Engineer: A methionine on a helix sits amid the charged side chains of this site on the target, a DUF4937 domain-containing protein from Bacillus. The binder is an antibody Fv, numbered sequentially along each chain.

Target: MLIKKIVCETDVANAEVFAQAQSRWGALSRVNGFVKQAGGWRKNADGLFIAEIISVWENRQAYDHFMENEHDRIYEENEQKAAILSIEVMLYEEDEPFIHGLLHHPDIRYEPDWTVVRT

Starting design: VH: QVQLQQSGPRLVRPSQTLSLTCAISGDSVSHFDFAWSWIRQSPSRGLEWLGRTVVFPNQINDYAVSVKSRITVNPDTSRNQFTLQLNSVTPEDTALYYCARSIYHGPELPSTKFSYWGQGTLVTVSS VL: QSALTQPASVSGSPGQSITISCTGTSSNIGSNDQVNWYQQHPDKAPKVLLYEVNLRASGVSSRFSGSKSGNTASLTISGLQAEDQADYHCSSMDSNGFAVFGGGTKLTVL

Computed backbone of the complex, before any changes:
């Protein structure tokens, strides 16, 4: 399966704006090849709030098709960017037995409203 | 739907600067998942990628070696557009110019797949 | 001139199959799978047909297929139709992560 991991250092004063924007991904549940998305918060050593989001796709082709053809129908407003101090994106493949651990990390305080599951 | 709309002069004199604009609708030029490129086409050279800009989180510009000394690609987040400037043009810069979008997740995850293109602008360099 | 080499023209009759070659180097086609094919009708922008050697873009007929061996990629069009008459461009990624293109191939359907 294809994993997209997003790691954002956030501005604490604007964390609520980030969280509200992140909760608006519900339409992903109907996208072909989408499996699951979840995320939440942790703190780094400097006390910054770090948002981590994991998005799981059946394969790279499904992810690419979504990005090219369907992303703009689900396109977020720029409000989330105002809260972002830095962002890193990682793409990698992972076998199904390891997906559970990626979505249930003990250091993450998960946001239920950020969770999207395929229908 | 994402659309790329080009504008700019169609005639430029030799030694002047060629300037083109690509206006974006249905997306943001500062979206961190995408890069914005200029590509030109001529009968003698075919398609030729010129350069790209990535705006967020930090601006990164990449330019083809053949034009690197003369090219600038500038994003404008307030107008949701990006521009091409090509200095010191010659008749060999006569081409059909396109803007295009590709997925971009960082310098280690570039994509060279261009799925959205502007309508094209034929620029003639002639005295 | 072009970083990748394509034949200038190919032709075929309706219903036949044709193949368009795209030859690069070990620094581009030979080093990665970012090989793409574009179709371009007159007065229109290029349209992605294939990407990553053999993956079809959304809505592209299964009559279009791609392959790669060493430094050469190939586009095969089976069951030629009049609407397939167009210019075809290949592209690859060079060692800097930049796009490079072939010179283009004009396909004539007779």
């Amino acid at each position: 399966m294809l994993i997209k991991k997003i790691v954002c250092e956030t501005d604490v004063a604007n964390a609520e704006v980030f969280a509200q924007a992140q909760s608006r991904w519900g339409a992903l549940s109907r996208v072909n090849g989408f499996v699951k998305q979840a995320g939440g918060w942790r703190k780094n050593a400097d006390g910054l709030f770090i948002a981590e989001i994991i998005s799981v796709w059946e394969n790279r082709q499904a992810y690419d098709h979504f990005m090219e053809n369907e992303h703009d129908r689900i396109y977020e407003e720029n409000e989330q960017k105002a809260a972002i101090l830095s962002i890193e994106v990682m793409l990698y493949e992972e076998d199904e037995p390891f997906i559970h651990g990626l979505l249930h990390h003990p250091d993450i305080r998960y946001e239920p409203d950020w969770t999207v599951v395929r229908t | 739907q994402v659309q790329l709309q080009q504008s700019g002069p169609r005639l430029v004199r030799p030694s002047q600067t060629l300037s083109l604009t690509c206006a974006i609708s249905g997306d943001s030029v500062s979206h961190f998942d995408f890069a914005w490129s200029w590509i030109r086409q001529s009968p003698s050279r075919g398609l030729e990628w010129l350069g790209r800009t990535v705006v967020f989180p930090n601006q990164i510009n990449d330019y083809a070696v053949s034009v690197k000394s003369r090219i600038t690609v500038n994003p404008d987040t307030s107008r949701n557009q990006f521009t091409l400037q090509l200095n010191s043009v010659t008749p060999e810069d006569t081409a059909l110019y396109y803007c295009a979008r590709s997925i971009y997740h960082g310098p280690e995850l570039p994509s060279t797949k261009f799925s959205y293109w502007g309508q094209g602008t034929l620029v003639t360099v002639s005295s | 001139q072009s970083a990748l080499t394509q034949p200038a023209s190919v032709s075929g009759s309706p219903g036949q199959s044709i193949t368009i070659s795209c030859t690069g180097t070990s620094s581009n086609i030979g080093s990665n799978d970012q090989v793409n094919w574009y179709q371009q009708h007159p007065d229109k922008a290029p349209k992605v047909l294939l990407y990553e050697v053999n993956l079809r873009a959304s809505g592209v007929s299964s009559r279009f297929s791609g392959s790669k061996s060493g430094n050469t990629a190939s586009l095969t069009i089976s069951g030629l139709q009049a609407e397939d008459q167009a210019d075809y461009h290949c592209s690859s990624m060079d060692s800097n992560g930049f796009a490079v293109f072939g010179g283009g191939t004009k396909l004539t359907v007779l």

Analyst: That is target Met67, initially contacted by heavy-chain Asp33, Phe34 and Ile103. The light chain lies near target Gln61 and Asp64. Every structure and outcome here reflects a computed view of the interface, not a measurement.

Engineer: What does heavy-chain Phe34→Gln do in CDR-H1?

Analyst: It ranks worse than the start. Phenylalanine rests against target Met67, while the glutamine variant has no reliable pose. A polar amide is probably a poorer partner for methionine than an aromatic ring.

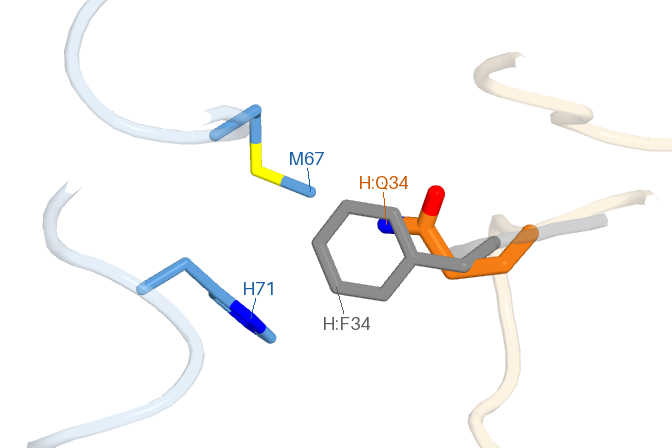
Heavy-chain Phe34→Gln, with the old side chain gray, the new one orange, and target Met67 and His71 blue. Dashes in these pictures mark polar contacts in a single prediction; the text counts only contacts that most of the models share.

Engineer: And heavy-chain Ile103→Leu, in CDR-H3?

Analyst: Computed binding goes up, making this the current lead. Isoleucine touches target Met67 and Glu68, and leucine only Met67. Moving the branch point may improve the hydrophobic fit, though the contacts alone don't explain the gain.

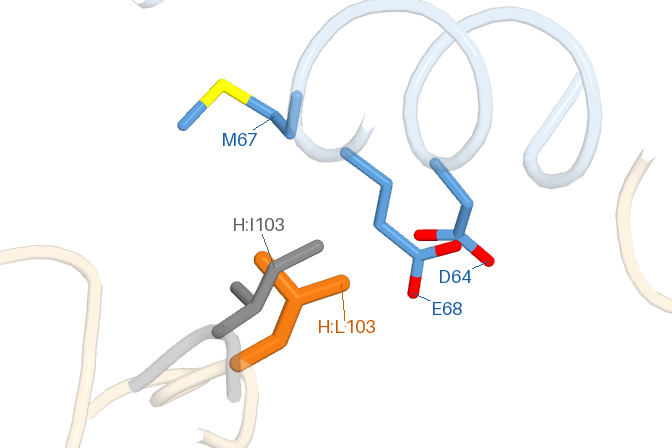
Heavy-chain Ile103→Leu beside target Asp64, Met67 and Glu68.

Engineer: How about heavy-chain Asp33→Glu in CDR-H1, together with Leu103→Arg?

Analyst: The ranking is about level, so the current lead stays. The pose shifts, and Glu33 only grazes target Lys4 and Met67, where aspartate has a salt bridge and packing. Arg103 lies against target Met67, hydrogen-bonds to its backbone and pairs with Asp72. Gains and losses may cancel.

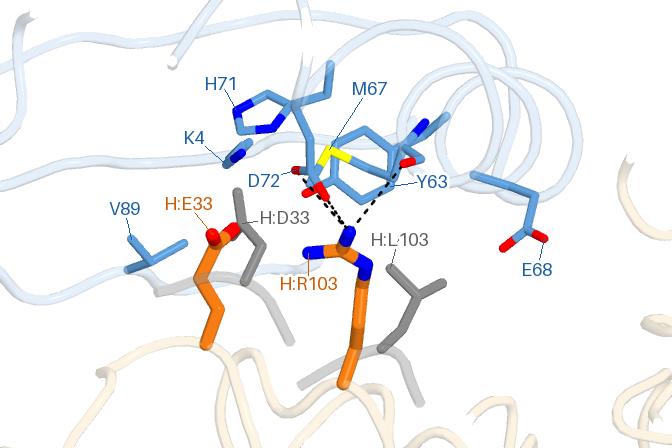
Heavy-chain Asp33→Glu and Leu103→Arg with target Lys4, Met67 and Asp72.

Engineer: What comes of heavy-chain Pro57→Ala in CDR-H2?

Analyst: Predicted affinity is lower. Proline sits against target Ile87, whereas alanine merely brushes Leu85 and Ser86. Losing that nonpolar contact, or proline's rigidity, seems to outweigh a new salt bridge between heavy-chain Lys113 and target Asp64.

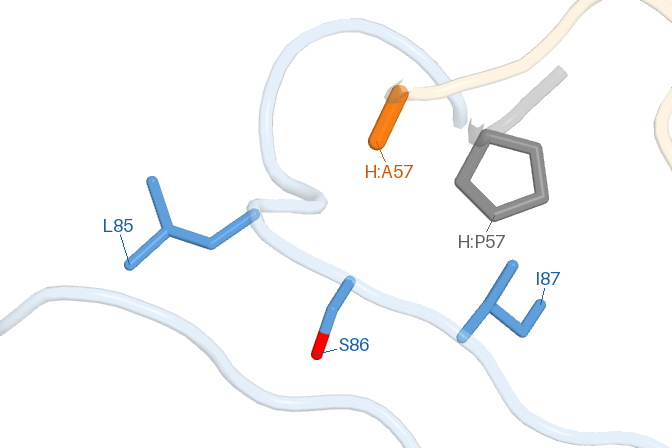
Heavy-chain Pro57→Ala near target Leu85, Ser86 and Ile87.

Engineer: And light-chain Leu55→Gln, in CDR-L2?

Analyst: It scores far below the current lead. Leucine leans on target Gln61, and with glutamine the binder cannot be placed with confidence. Nonpolar packing appears to matter even against this polar neighbour.

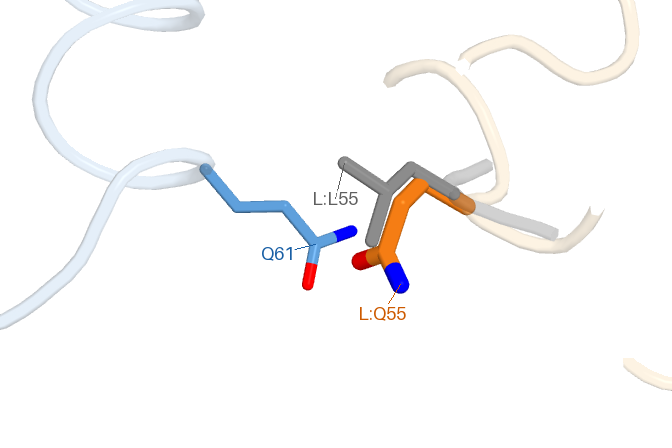
Light-chain Leu55→Gln, overlaid on the earlier design's pose, beside target Gln61.

Engineer: Suppose heavy-chain Ser30→Tyr in CDR-H1 accompanies His105→Phe in CDR-H3?

Analyst: Predicted binding is much weaker. In the current lead, Ser30 hydrogen-bonds to target Lys81 and His105 contacts target Leu91. The variant's pose is uncertain. Added bulk at 30 or lost polarity at 105 could be responsible.

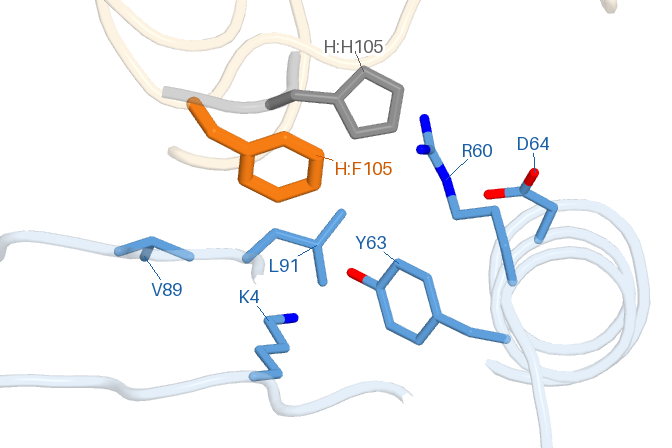
Heavy-chain His105→Phe, superimposed on the earlier design's pose, with target Tyr63, Val89 and Leu91.

Engineer: What about heavy-chain Leu103→His with Gly106→Ala, both in CDR-H3?

Analyst: Computed binding drops sharply, and no dependable pose emerges. Histidine puts a polar ring where leucine meets target Met67. Gly106 has no lasting target contact, but may permit a loop shape that alanine resists. The effects can't be separated.

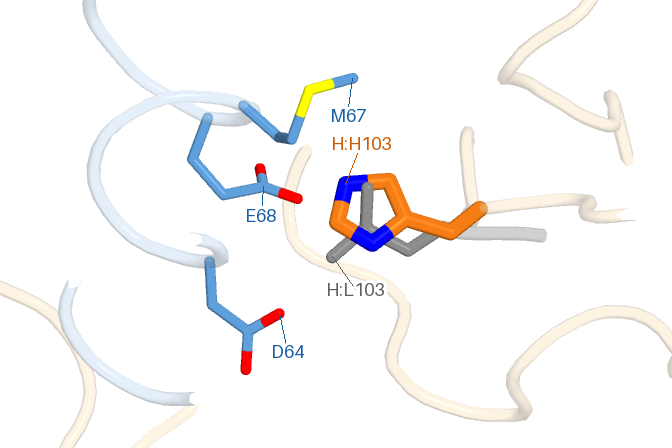
Heavy-chain Leu103→His beside target Asp64, Met67 and Glu68.

Engineer: How does heavy-chain His31→Asp fare in CDR-H1?

Analyst: This variant ranks worse. Histidine's packing against target His71 gives way to a negative charge near target Asp72, so repulsion is a likely cause.

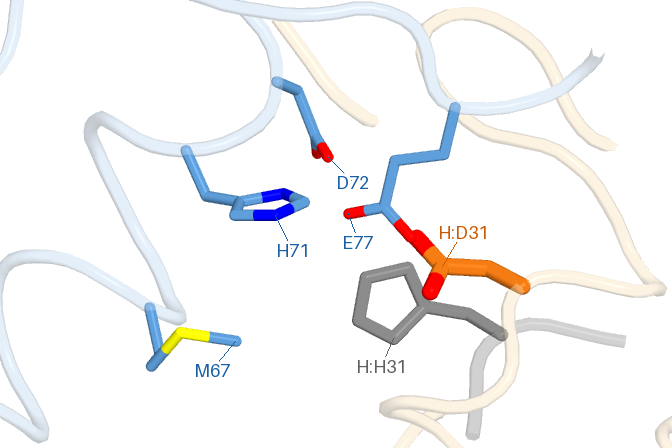
Heavy-chain His31→Asp near target His71, Asp72 and Glu77.

Engineer: And heavy-chain His31→Arg, paired with Lys113→Arg in CDR-H3?

Analyst: Predicted affinity is far lower. The current lead has His31 against target His71 and Lys113 salt-bridged to target Glu68, but the variant gives no trustworthy arrangement. A bulky guanidinium group might fit poorly at either position.

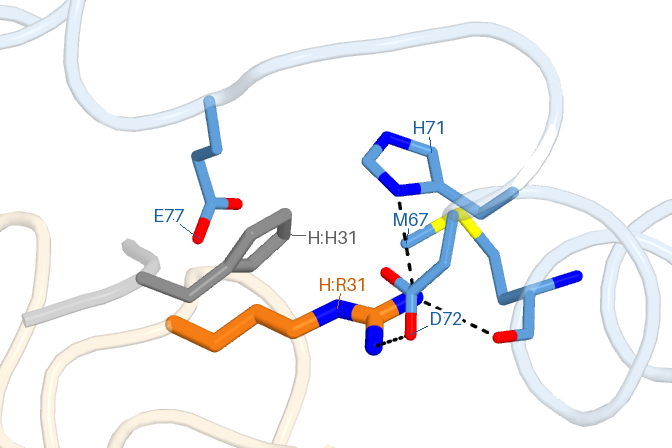
Heavy-chain His31→Arg with target Met67, His71 and Asp72.

Engineer: What does heavy-chain Asp33→Glu do alone?

Analyst: It scores above the current lead and replaces it. Glutamate keeps the salt bridge to target Lys4 and the contact with Met67, while heavy-chain His31 gains a hydrogen bond to target Asp72. The extra methylene may let the loop settle more comfortably. This suggests that Arg103 offsets the benefit in the earlier pairing.

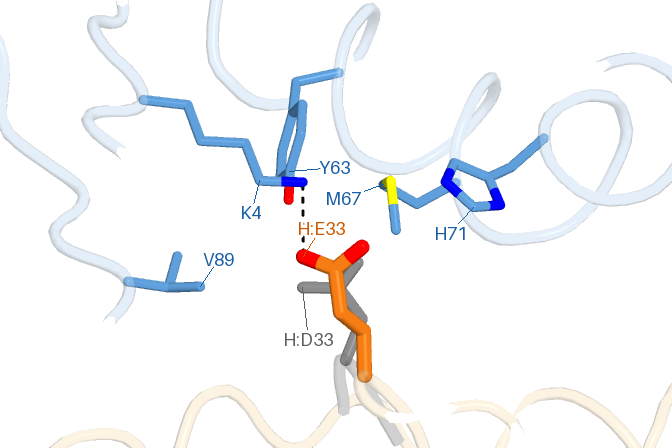
Heavy-chain Asp33→Glu among target Lys4, Tyr63 and Met67.

Engineer: What happens with light-chain Leu55→Ser?

Analyst: It ranks far worse. Serine hydrogen-bonds to target Gln61 but gives up leucine's packing against Arg60 and Gln61. Light-chain Tyr51, Arg56 and Ser58 lose hydrogen bonds, and light-chain Glu52 comes near the like-charged target Asp64. Given the glutamine result too, leucine probably seats this whole edge.

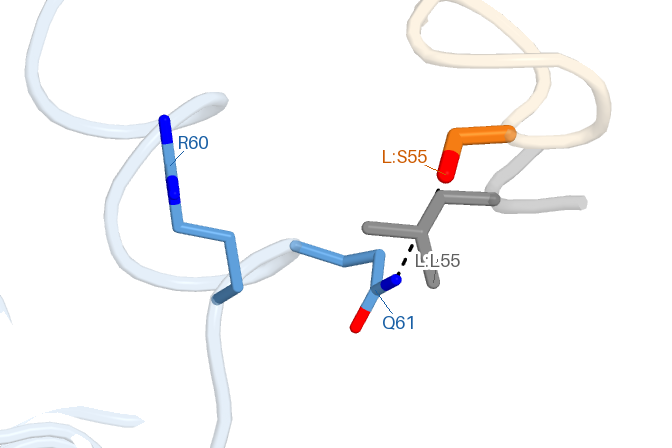
Light-chain Leu55→Ser beside target Arg60 and Gln61.

Engineer: How about heavy-chain His31→Ser plus light-chain Met93→Ala in CDR-L3?

Analyst: Predicted binding is stronger, and both substitutions carry forward. Histidine's hydrogen bonds to target His71, Asp72 and Glu77 disappear, leaving serine skimming Glu77 and Lys81. Heavy-chain Phe32 now presses against those two residues. Light-chain position 93 makes no consistent target contact either way. The contacts don't readily explain the gain, and neither substitution can claim it alone.

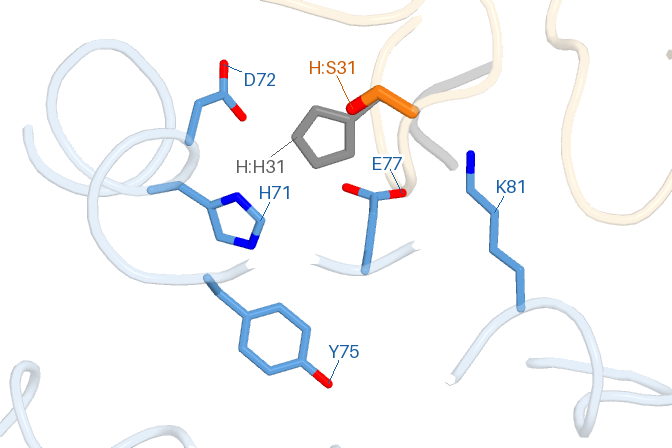
Heavy-chain His31→Ser with target His71, Asp72, Glu77 and Lys81.

Engineer: And heavy-chain Glu33→Leu, combined with Arg101→His in CDR-H3?

Analyst: Computed binding goes down steeply. Glu33 pairs with target Lys4, while Arg101 pairs with target Asp72 and hydrogen-bonds to the Glu68 backbone. Replacing both leaves the pose unresolved, plausibly because those charge partnerships are gone.

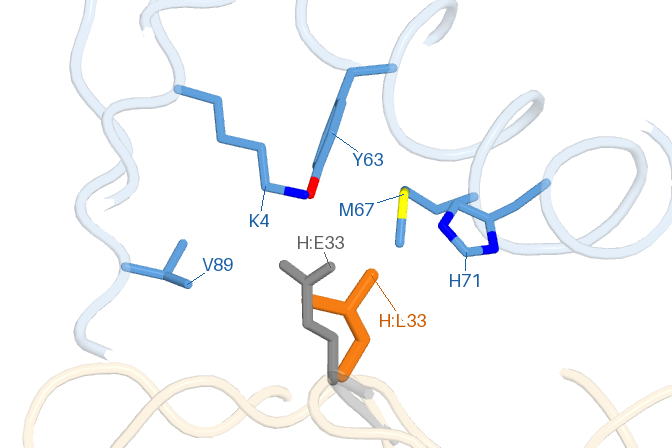
Heavy-chain Glu33→Leu, placed on the earlier design's pose, near target Lys4 and Met67.

Engineer: What about heavy-chain Ser31→Lys with light-chain Ser58→Gly in CDR-L2?

Analyst: The pair ranks better and becomes the current lead. Unlike Ser31, lysine lies along target His71 and Asp72, forming a salt bridge with the latter. Heavy-chain Phe32 trades packing against target Glu77 and Lys81 for Val89. Glycine forfeits Ser58's hydrogen bond to target His65. The new charge pair is a plausible reason, though no variant isolates it.

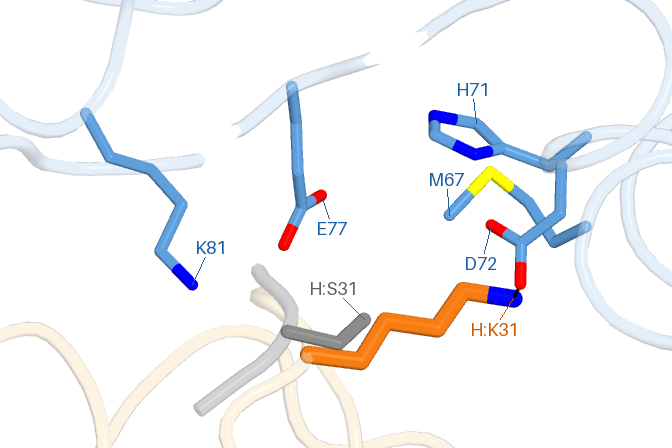
Heavy-chain Ser31→Lys near target His71, Asp72, Glu77 and Lys81.

Engineer: Which design comes out best overall?

Analyst: That one, with a confidently modelled interface and far higher predicted affinity than the start. It carries heavy-chain His31→Lys, Asp33→Glu and Ile103→Leu, plus light-chain Met93→Ala and Ser58→Gly.

Final design: VH: QVQLQQSGPRLVRPSQTLSLTCAISGDSVSKFEFAWSWIRQSPSRGLEWLGRTVVFPNQINDYAVSVKSRITVNPDTSRNQFTLQLNSVTPEDTALYYCARSLYHGPELPSTKFSYWGQGTLVTVSS VL: QSALTQPASVSGSPGQSITISCTGTSSNIGSNDQVNWYQQHPDKAPKVLLYEVNLRAGGVSSRFSGSKSGNTASLTISGLQAEDQADYHCSSADSNGFAVFGGGTKLTVL

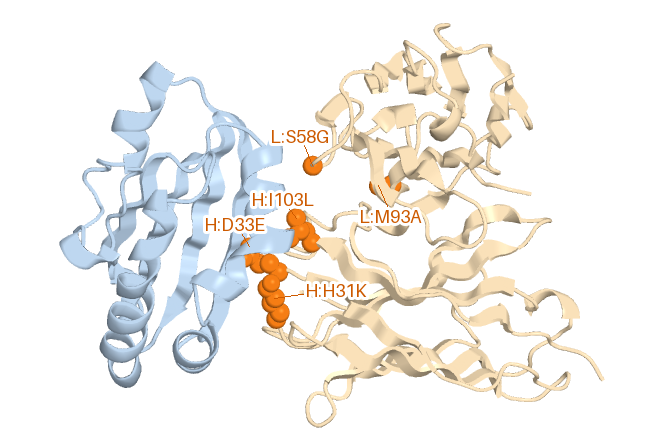
The final complex, with the target pale blue, the binder pale orange, and side chains that differ from the start as orange spheres.

Engineer: So what does this target want from a binder?

Analyst: The predictions favor nonpolar packing flanked by complementary charges. The packing comes from heavy-chain Phe34 and Leu103 on target Met67, heavy-chain Pro57 on target Ile87, and light-chain Leu55 on target Arg60 and Gln61.

For heavy-chain charges, they favor glutamate at 33 facing target Lys4 and, less certainly, lysine at 31 facing target Asp72. Heavy-chain Ser30, Arg101, His105, Gly106 and Lys113 look worth keeping, though that evidence comes from paired substitutions.

They disfavor an acid at heavy-chain 31, polar replacements at the packing positions, and trimming the proline. As serine at light-chain 55 suggests, a new hydrogen bond need not repay the packing it displaces.